# Design review: a minibinder against an Enterococcus helix-turn-helix regulator

The surface covered by the starting binder was a largely helical face of a helix-turn-helix transcriptional regulator from Enterococcus. It was rich in leucine, isoleucine and tyrosine, with glutamates at its margins. The 70-residue minibinder lay across it using its second and third helices.

Target sequence: MRYIHENYREHITLDTLADHLHLSRYHTSRLIKNTLGMTFSLYLMIYRIEVAKKELSTSDRSISEISVRAGFNDPNYFSKKFKKATTYTPKEYRKIYRGKATVIDSRLEL

Starting binder sequence: SEDEEEEKRRIREMARNGEDPQEVFEAALRLAMKVKREAERAGLSEQEAYEEAPKVLGELLLDLLRIPSQ

Structure prediction before any mutation:
């Protein structure tokens, strides 16, 4: 699961995706815009917030560590965007949702 | 959905088998849009459905980008 990750942080960027596809940055972002109706920047923000939500609910990593692992350079910016996206600070989110995906979902078990 | 998980598996296998990266990426985009449309039909708000596509695509892109080049 961590082929390249052991040596480097994994970040999706327009440049790395374009290189992988053998396309220009322009054509790569156009494919995303034409198919999903959103800019690459917005796509990436939504995705990074989802990564952070999963890490907050399933791990004990610090908020600062989670922000870096999700691809943010600034924990304060991360917290601001996270609260805007979820209505909770990362700390509040963790308190509410810790363990819910694995232990409490009785609808799937019953 | 189970169809979604099966399609994710198929797309990952395409990448591992060395299929054209552009074709694999386009398959991932099509699945992401299918998930968005299914969410809309299930009654999610426009914003909620809009956010489903990035989740699916991001998951698949990490796998695509981790495929060894050598």
């Amino acid at each position: 699961m961590r082929y390249i990750h052991e040596n480097y942080r994994e970040h999706i960027t327009l440049d790395t995706l374009a290189d992988h596809l053998h396309l220009s940055r322009y054509h790569t972002s156009r494919l995303i815009k034409n198919t999903l109706g959103m800019t690459f920047s917005l796509y990436l923000m939504i995705y990074r917030i989802e990564v952070a939500k999963k890490e907050l609910s399933t791990s004990d990593r610090s908020i600062s560590e989670i922000s870096v692992r999700a691809g943010f350079n600034d924990p304060n910016y991360f917290s601001k965007k996270f609260k805007k996206a979820t209505t909770y600070t990362p700390k509040e989110y963790r308190k509410i949702y810790r363990g819910k995906a694995t232990v409490i979902d009785s609808r799937l078990e019953l | 959905s189970e169809d979604e998980e099966e399609e994710k598996r198929r797309i990952r296998e395409m990448a591992r088998n060395g299929e054209d990266p552009q074709e694999v990426f386009e398959a991932a985009l099509r699945l992401a849009m299918k998930v968005k449309r299914e969410a809309e039909r299930a009654g999610l708000s426009e914003q909620e459905a809009y956010e489903e596509a990035p989740k699916v695509l991001g998951e698949l892109l990490l796998d695509l980008l981790r495929i060894p080049s050598q």

On binder helix 2, Phe25 and Leu29 covered a hydrophobic patch that included target Leu17, Leu21, Leu31 and Leu36. On helix 3, Pro54, Leu57, Gly58 and Leu61 gathered around target Tyr43.

All structures and binding outcomes here were predicted computationally, and none was measured. Each design was made from, and compared with, the best one so far, called the reference. Mutations always refer to the binder.

## Lys55→Arg and Leu62→Phe

Combining Lys55→Arg and Leu62→Phe on helix 3 was predicted to weaken binding. Lys55 had formed a salt bridge with target Glu50, and Leu62 had rested against target Ile12 and Tyr47. The mutant could not be placed reliably, so its contacts were unknown, and this design alone could not separate the mutations.

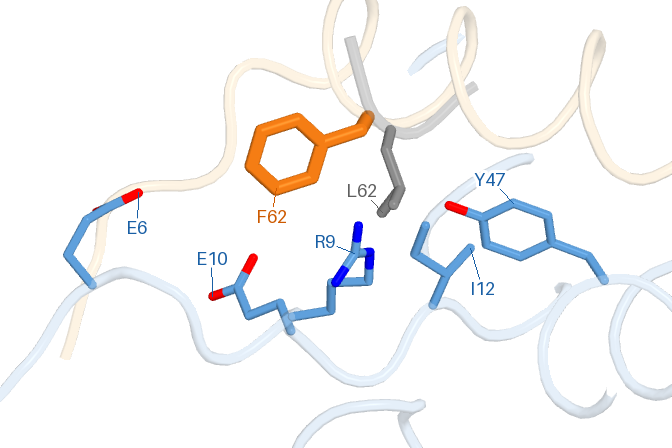
Leu62→Phe is shown near target Arg9, Glu10, Ile12 and Tyr47, with the old side chain gray, the new one orange and target residues blue. Here and below, any dashes link polar atoms that lie close in one sampled model; the text counts only contacts that most of the models share.

## Leu62→Phe

On its own, Leu62→Phe was also expected to reduce affinity. Again no dependable binding position emerged, so the phenylalanine was enough to cause a setback. Its rigid ring may have fitted poorly where leucine had met target Ile12 and Tyr47.

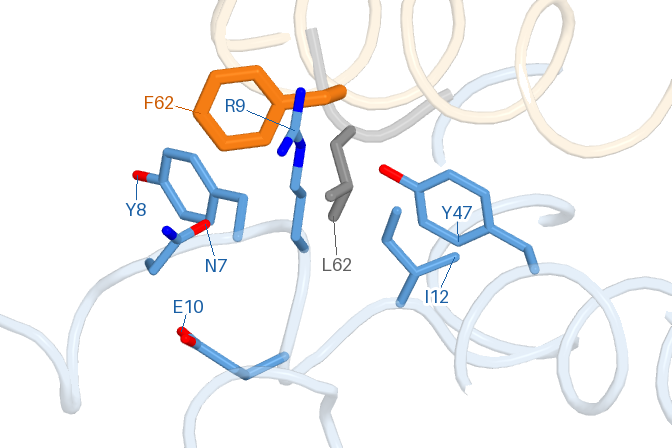
Leu62→Phe is shown with target Tyr8, Arg9, Ile12 and Tyr47.

## Tyr50→Phe

The design carrying Tyr50→Phe on helix 3 was expected to be a weaker binder. Tyr50 had lain against target Met38 and Leu42 and hydrogen-bonded to the backbone of target Gly37. Phenylalanine lacks the hydroxyl, which may have helped to locate the starting binder, although the mutant's placement was too uncertain to confirm this.

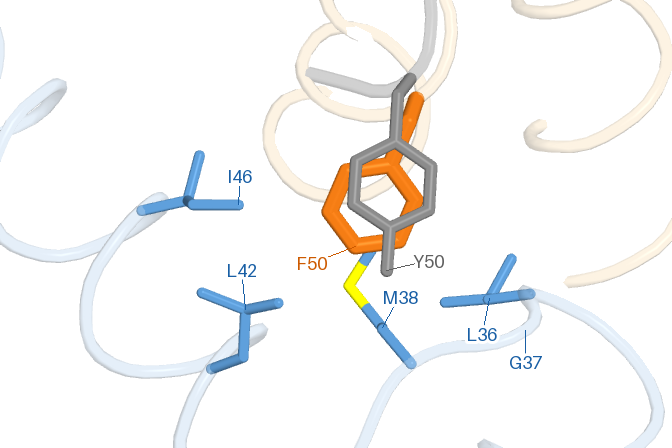
Tyr50→Phe is overlaid on the earlier pose, beside target Gly37, Met38 and Leu42.

## Leu29→Ile

Weaker binding was predicted for Leu29→Ile on helix 2. Leucine had nestled among target Leu31, Thr35 and Leu36, whereas the mutant had no trustworthy pose. Isoleucine is equally large but branches nearer the backbone, suggesting that this patch depended on shape and reach as well as hydrophobicity.

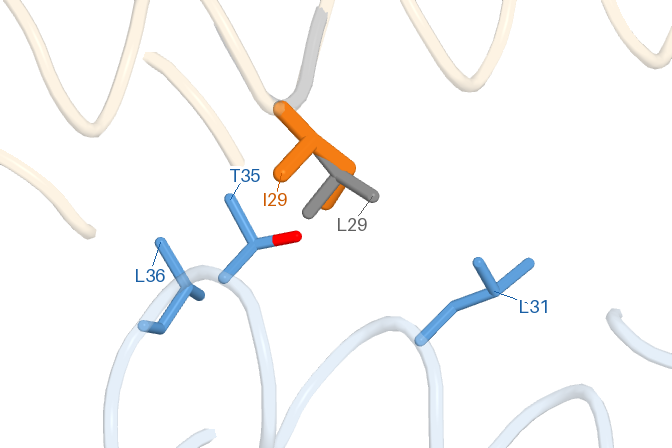
Leu29→Ile is overlaid on the earlier pose, facing target Leu31, Thr35 and Leu36.

## Lys55→Asn and Leu62→Ile

Together, Lys55→Asn and Leu62→Ile were expected to reduce affinity, and the starting design remained the reference. Asparagine could not reproduce the salt bridge to target Glu50, and isoleucine changed the shape offered to target Ile12 and Tyr47. Either could have mattered, and the modelled complex was too uncertain to read.

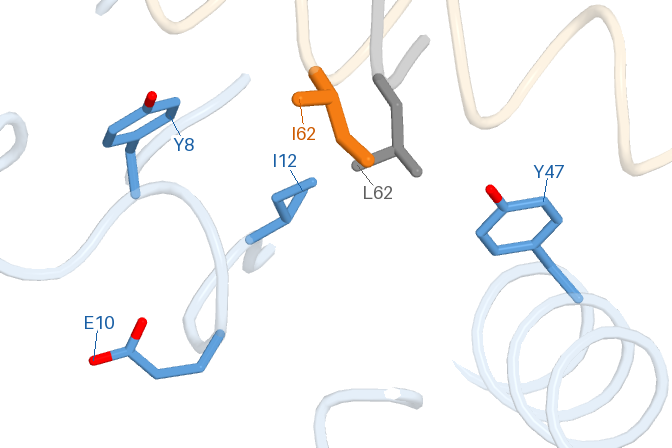
Leu62→Ile is shown with target Tyr8, Glu10, Ile12 and Tyr47.

## Met33→Lys and Lys55→Tyr

Combining Met33→Lys on helix 2 with Lys55→Tyr was predicted to strengthen binding greatly, and this design became the reference. Tyr55 exchanged the salt bridge for broad packing against target Tyr47, Glu50, Val51 and Lys54. Lys33 kept methionine's contact with target Thr35 but not with Leu36.

The binder also shifted, bringing its Tyr50 onto target Ile46 and its Glu51 near the like-charged target Glu50. The aromatic packing was a plausible source of the gain, but neither mutation was tested alone.

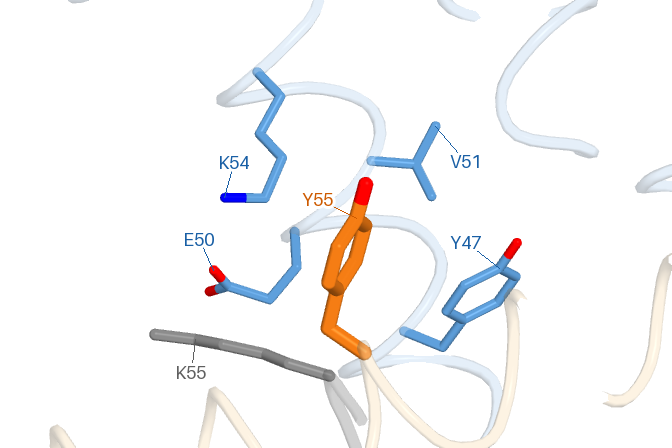
Lys55→Tyr is shown with target Tyr47, Glu50, Val51 and Lys54.

## Glu52→Gly

Glu52→Gly on helix 3 was expected to enhance affinity and was carried forward. The glutamate had made no lasting target contact, and glycine only grazed target Ile104. However, binder Tyr55 now reached Ile104 while leaving target Lys54, and binder Glu4 formed a salt bridge with target Arg107. Glycine usually destabilizes a helix, but here it may have made room for the target's C-terminal segment.

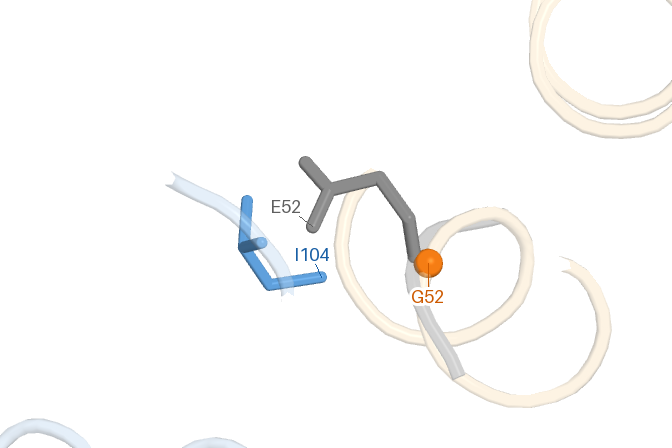
Glu52→Gly is shown beside target Ile104.

## Pro54→Ala

With Pro54→Ala, the design was expected to be a stronger binder and became the reference. Proline had touched target Met38, Tyr43 and Ile46, and alanine traded Met38 for Tyr47. Elsewhere, binder Ala32 gained target Leu36, while binder Tyr50 left target Ile46. Alanine restores the backbone hydrogen-bond donor that proline lacks, so a more regular helix 3 may have helped.

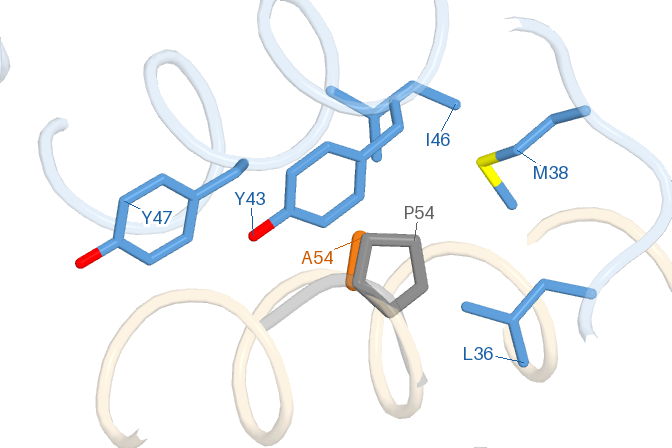
Pro54→Ala is shown among target Met38, Tyr43, Ile46 and Tyr47.

## Ile67→Ser

Ile67→Ser, in the loop after helix 3, left predicted binding essentially unchanged and was not kept. Isoleucine had no persistent partner in the reference, and serine only brushed target His20, so little appeared to depend on this side chain.

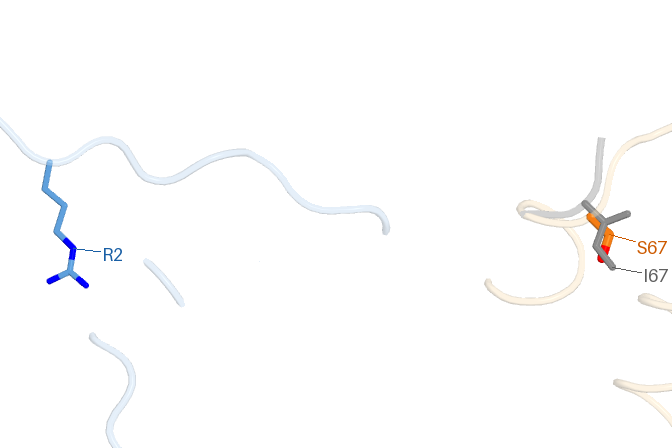
Ile67→Ser is shown with target Arg2.

## Glu59→Phe

Little change in affinity was expected from Glu59→Phe on helix 3, and the reference stood. Glu59 had made a salt bridge with target Arg9 and had hydrogen-bonded to and leaned on target Tyr47. Phenylalanine merely skimmed Tyr47, while binder Ile67 gained target Glu10 and Ile12. The polar contacts were either dispensable or offset by that packing.

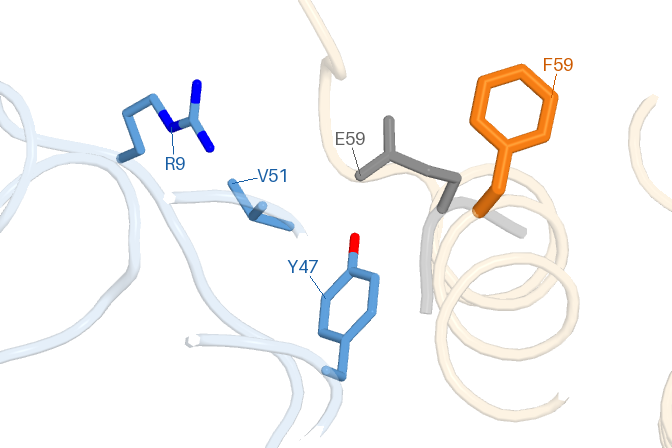
Glu59→Phe is shown with target Arg9, Tyr47 and Val51.

## Glu5→Arg and Glu51→Ser

Together, Glu5→Arg on helix 1 and Glu51→Ser on helix 3 were predicted to strengthen binding, and both entered the reference. Glu51 had formed a salt bridge with target Lys53 but sat close to the negative target Glu50. Serine gave up the bridge and replaced the likely repulsion with a hydrogen bond to Glu50.

Where Glu5 had lacked a steady partner, Arg5 formed a salt bridge with target Glu109, hydrogen-bonded to its backbone and touched target Leu110. Binder Ser1, Lys8 and Val35 also engaged this tail. Both mutations plausibly improved the charge match, but their shares were not separated.

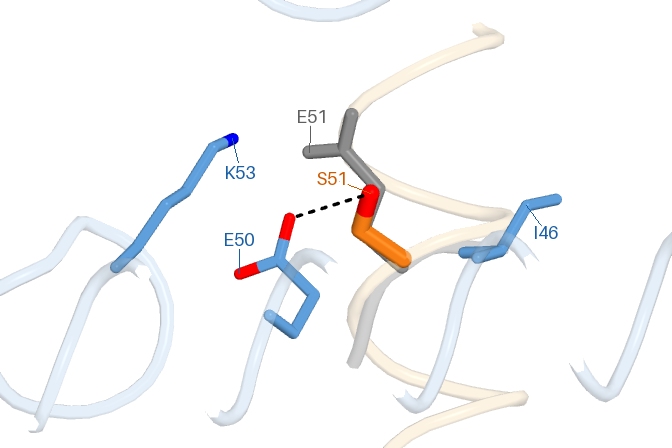
Glu51→Ser is shown with target Ile46, Glu50 and Lys53.

## Val35→Tyr and Leu62→Trp

Pairing Val35→Tyr on helix 2 with Leu62→Trp was expected to reduce affinity sharply. Position 35 moved from target Leu110 to Leu108, and Trp62 added target Glu6 and Asn7 to leucine's contacts with Arg9 and Ile12. Meanwhile, binder Ser1 and Arg5 lost their hydrogen bonds to the backbone of the target's tail. One or both larger rings may have disturbed the wider fit.

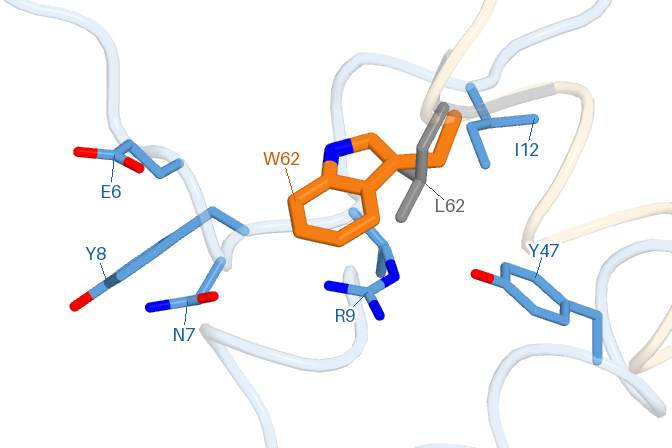
Leu62→Trp is shown with target Glu6, Asn7, Arg9 and Ile12.

## Ala54→Lys and Glu59→Lys

The design with Ala54→Lys and Glu59→Lys was expected to be a much weaker binder. It had no reliable placement on the target. One lysine put a long, charged chain where alanine had fitted against target Tyr43, Ile46 and Tyr47, and the other reversed the charge facing target Arg9. Crowding, repulsion or both could have been responsible.

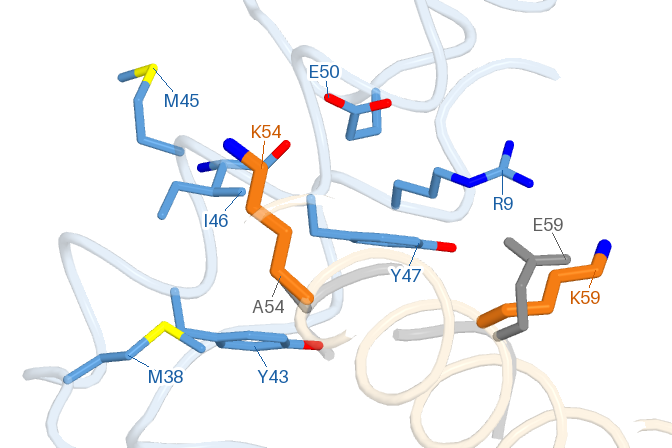
Ala54→Lys and Glu59→Lys are overlaid on the earlier pose, near target Arg9, Tyr43, Ile46 and Tyr47.

## Leu64→Lys

Leu64→Lys, near the end of helix 3, was predicted to weaken binding. Lysine still touched target His20, but the hydrogen bond from the binder backbone to that residue disappeared. Packing also lapsed between binder Tyr55 and target Val51, and between binder Glu59 and target Tyr47, suggesting that the helix sat less snugly.

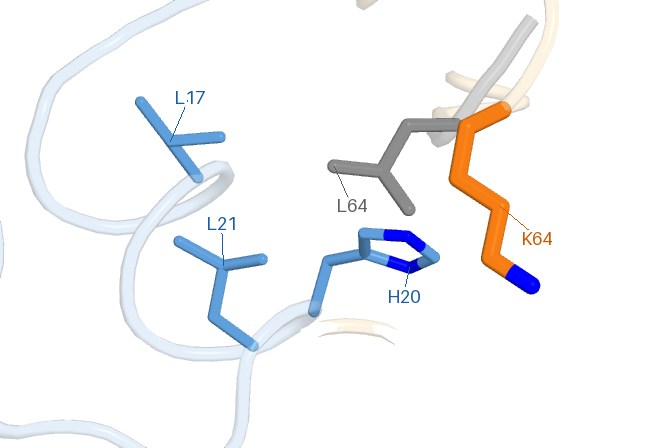
Leu64→Lys is shown with target Leu17, His20 and Leu21.

## Glu48→Asn and Tyr55→His

Reduced affinity was expected from Glu48→Asn with Tyr55→His, both on helix 3. Asn48 lost the glutamate's contact with target Val103. His55 touched target Leu108 instead of Tyr47, Val51 and Ile104, and binder Ser1 and Arg5 lost contacts with the target's tail. The smaller, more polar ring may have covered tyrosine's site poorly, though Asn48 could also have contributed.

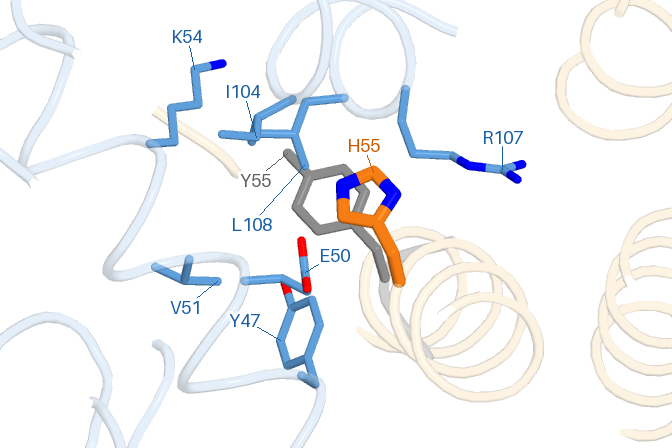
Tyr55→His is shown with target Tyr47, Val51, Ile104 and Leu108.

## Glu59→Tyr

Glu59→Tyr was predicted to leave binding about the same and was not adopted. Tyrosine lay against target Leu110 in place of glutamate's links to Arg9 and Tyr47, and binder Arg5 and Lys8 found new backbone partners along the target's tail. As with phenylalanine, the salt bridge appeared replaceable.

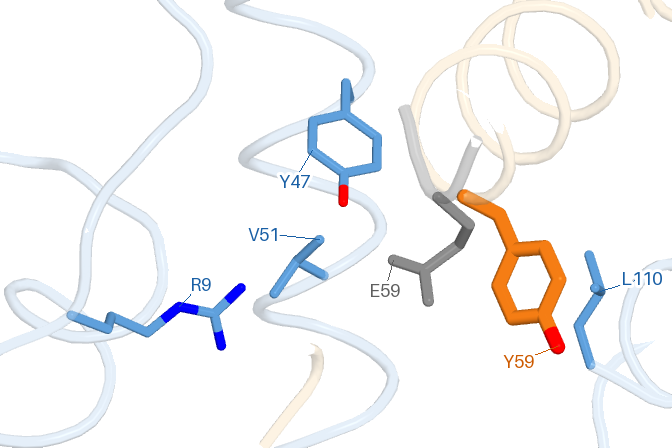
Glu59→Tyr is shown with target Arg9, Tyr47, Val51 and Leu110.

## Ala42→Val and Glu48→Leu

Combining Ala42→Val on helix 2 with Glu48→Leu made no clear difference to expected affinity, so neither was kept. Position 42 still hydrogen-bonded to target Arg107 through its own backbone, which needs no particular side chain. Leu48 met target Val103 as glutamate had, with no evident benefit from the added hydrophobicity.

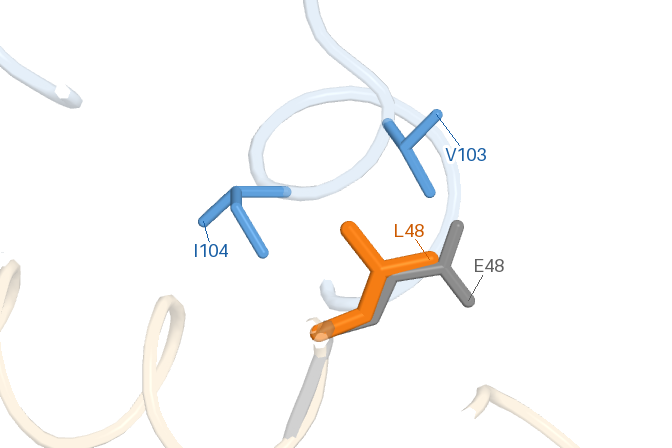
Glu48→Leu is shown with target Val103 and Ile104.

## Leu29→Val and Glu48→Arg

Leu29→Val with Glu48→Arg was predicted to weaken binding greatly. Leu29 had spanned target Leu31, Ile32, Thr35 and Leu36, but valine reached only Thr35, in keeping with the shape preference suggested by isoleucine. Position 48 left target Val103 and placed a positive charge near target Arg107. Either change could have contributed to the loss.

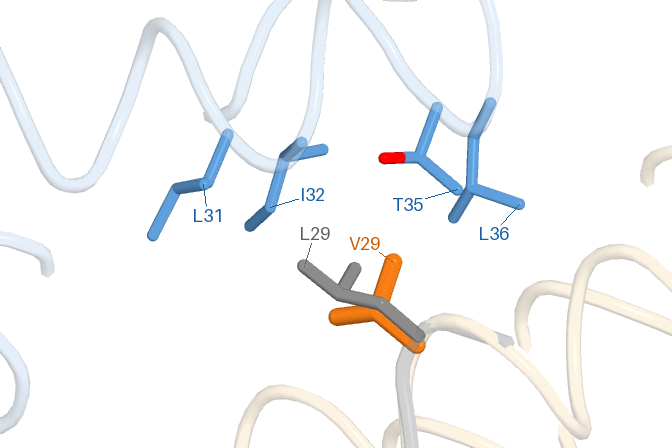
Leu29→Val is shown with target Leu31, Ile32, Thr35 and Leu36.

## Tyr55→Trp and Leu62→Ser

The design with Tyr55→Trp and Leu62→Ser was expected to bind about as well as the reference and did not replace it. Trp55 retained target Tyr47, Val51 and Ile104 and added Glu50. Leu62 had rested on target Arg9 and Ile12, whereas serine made only glancing contact with Ile12 and Tyr47, and binder Glu59 lost its polar links. The mutations may each have been tolerated, or their effects may have cancelled.

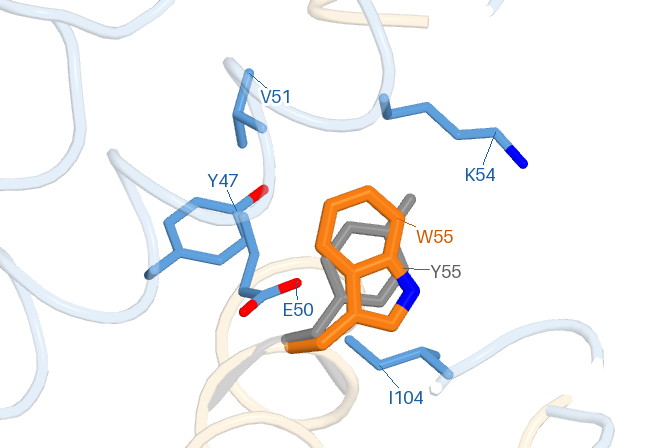
Tyr55→Trp is shown with target Tyr47, Glu50, Val51 and Ile104.

## The final design and what the target favors

The best design carried Glu5→Arg, Met33→Lys, Glu51→Ser, Glu52→Gly, Pro54→Ala and Lys55→Tyr. It was expected to be a much stronger binder than the starting design, and its interface was predicted with confidence.

Final binder sequence: SEDEREEKRRIREMARNGEDPQEVFEAALRLAKKVKREAERAGLSEQEAYSGAAYVLGELLLDLLRIPSQ

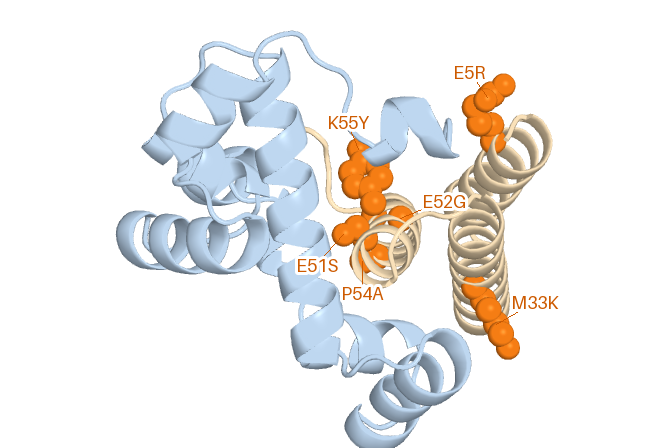
The final complex is shown with the target pale blue, the binder pale orange and side chains that differ from the start as orange spheres.

The predictions favored a hydrophobic interface built on binder Phe25, Leu29, Leu57, Leu61 and Leu65. Of these only Leu29 was varied, and leucine was preferred to side chains that branch near the backbone. On helix 3, the predictions favored small residues, glycine at 52 and alanine at 54, and the retention of Tyr50 and Leu64. Paired mutations also pointed to a large aromatic at 55 against target Tyr47, Val51 and Ile104, a neutral hydrogen-bonding residue at 51 facing target Glu50, and arginine at 5 for the target's acidic tail.

Binder position 59 accepted glutamate or an aromatic ring, and 67 accepted serine. The predictions argued against bulky rings at 62 and, less certainly because they came in pairs, against tyrosine at 35, lysine at 54, histidine at 55, and positive charges at 48 or 59, which faced target Arg107 and Arg9.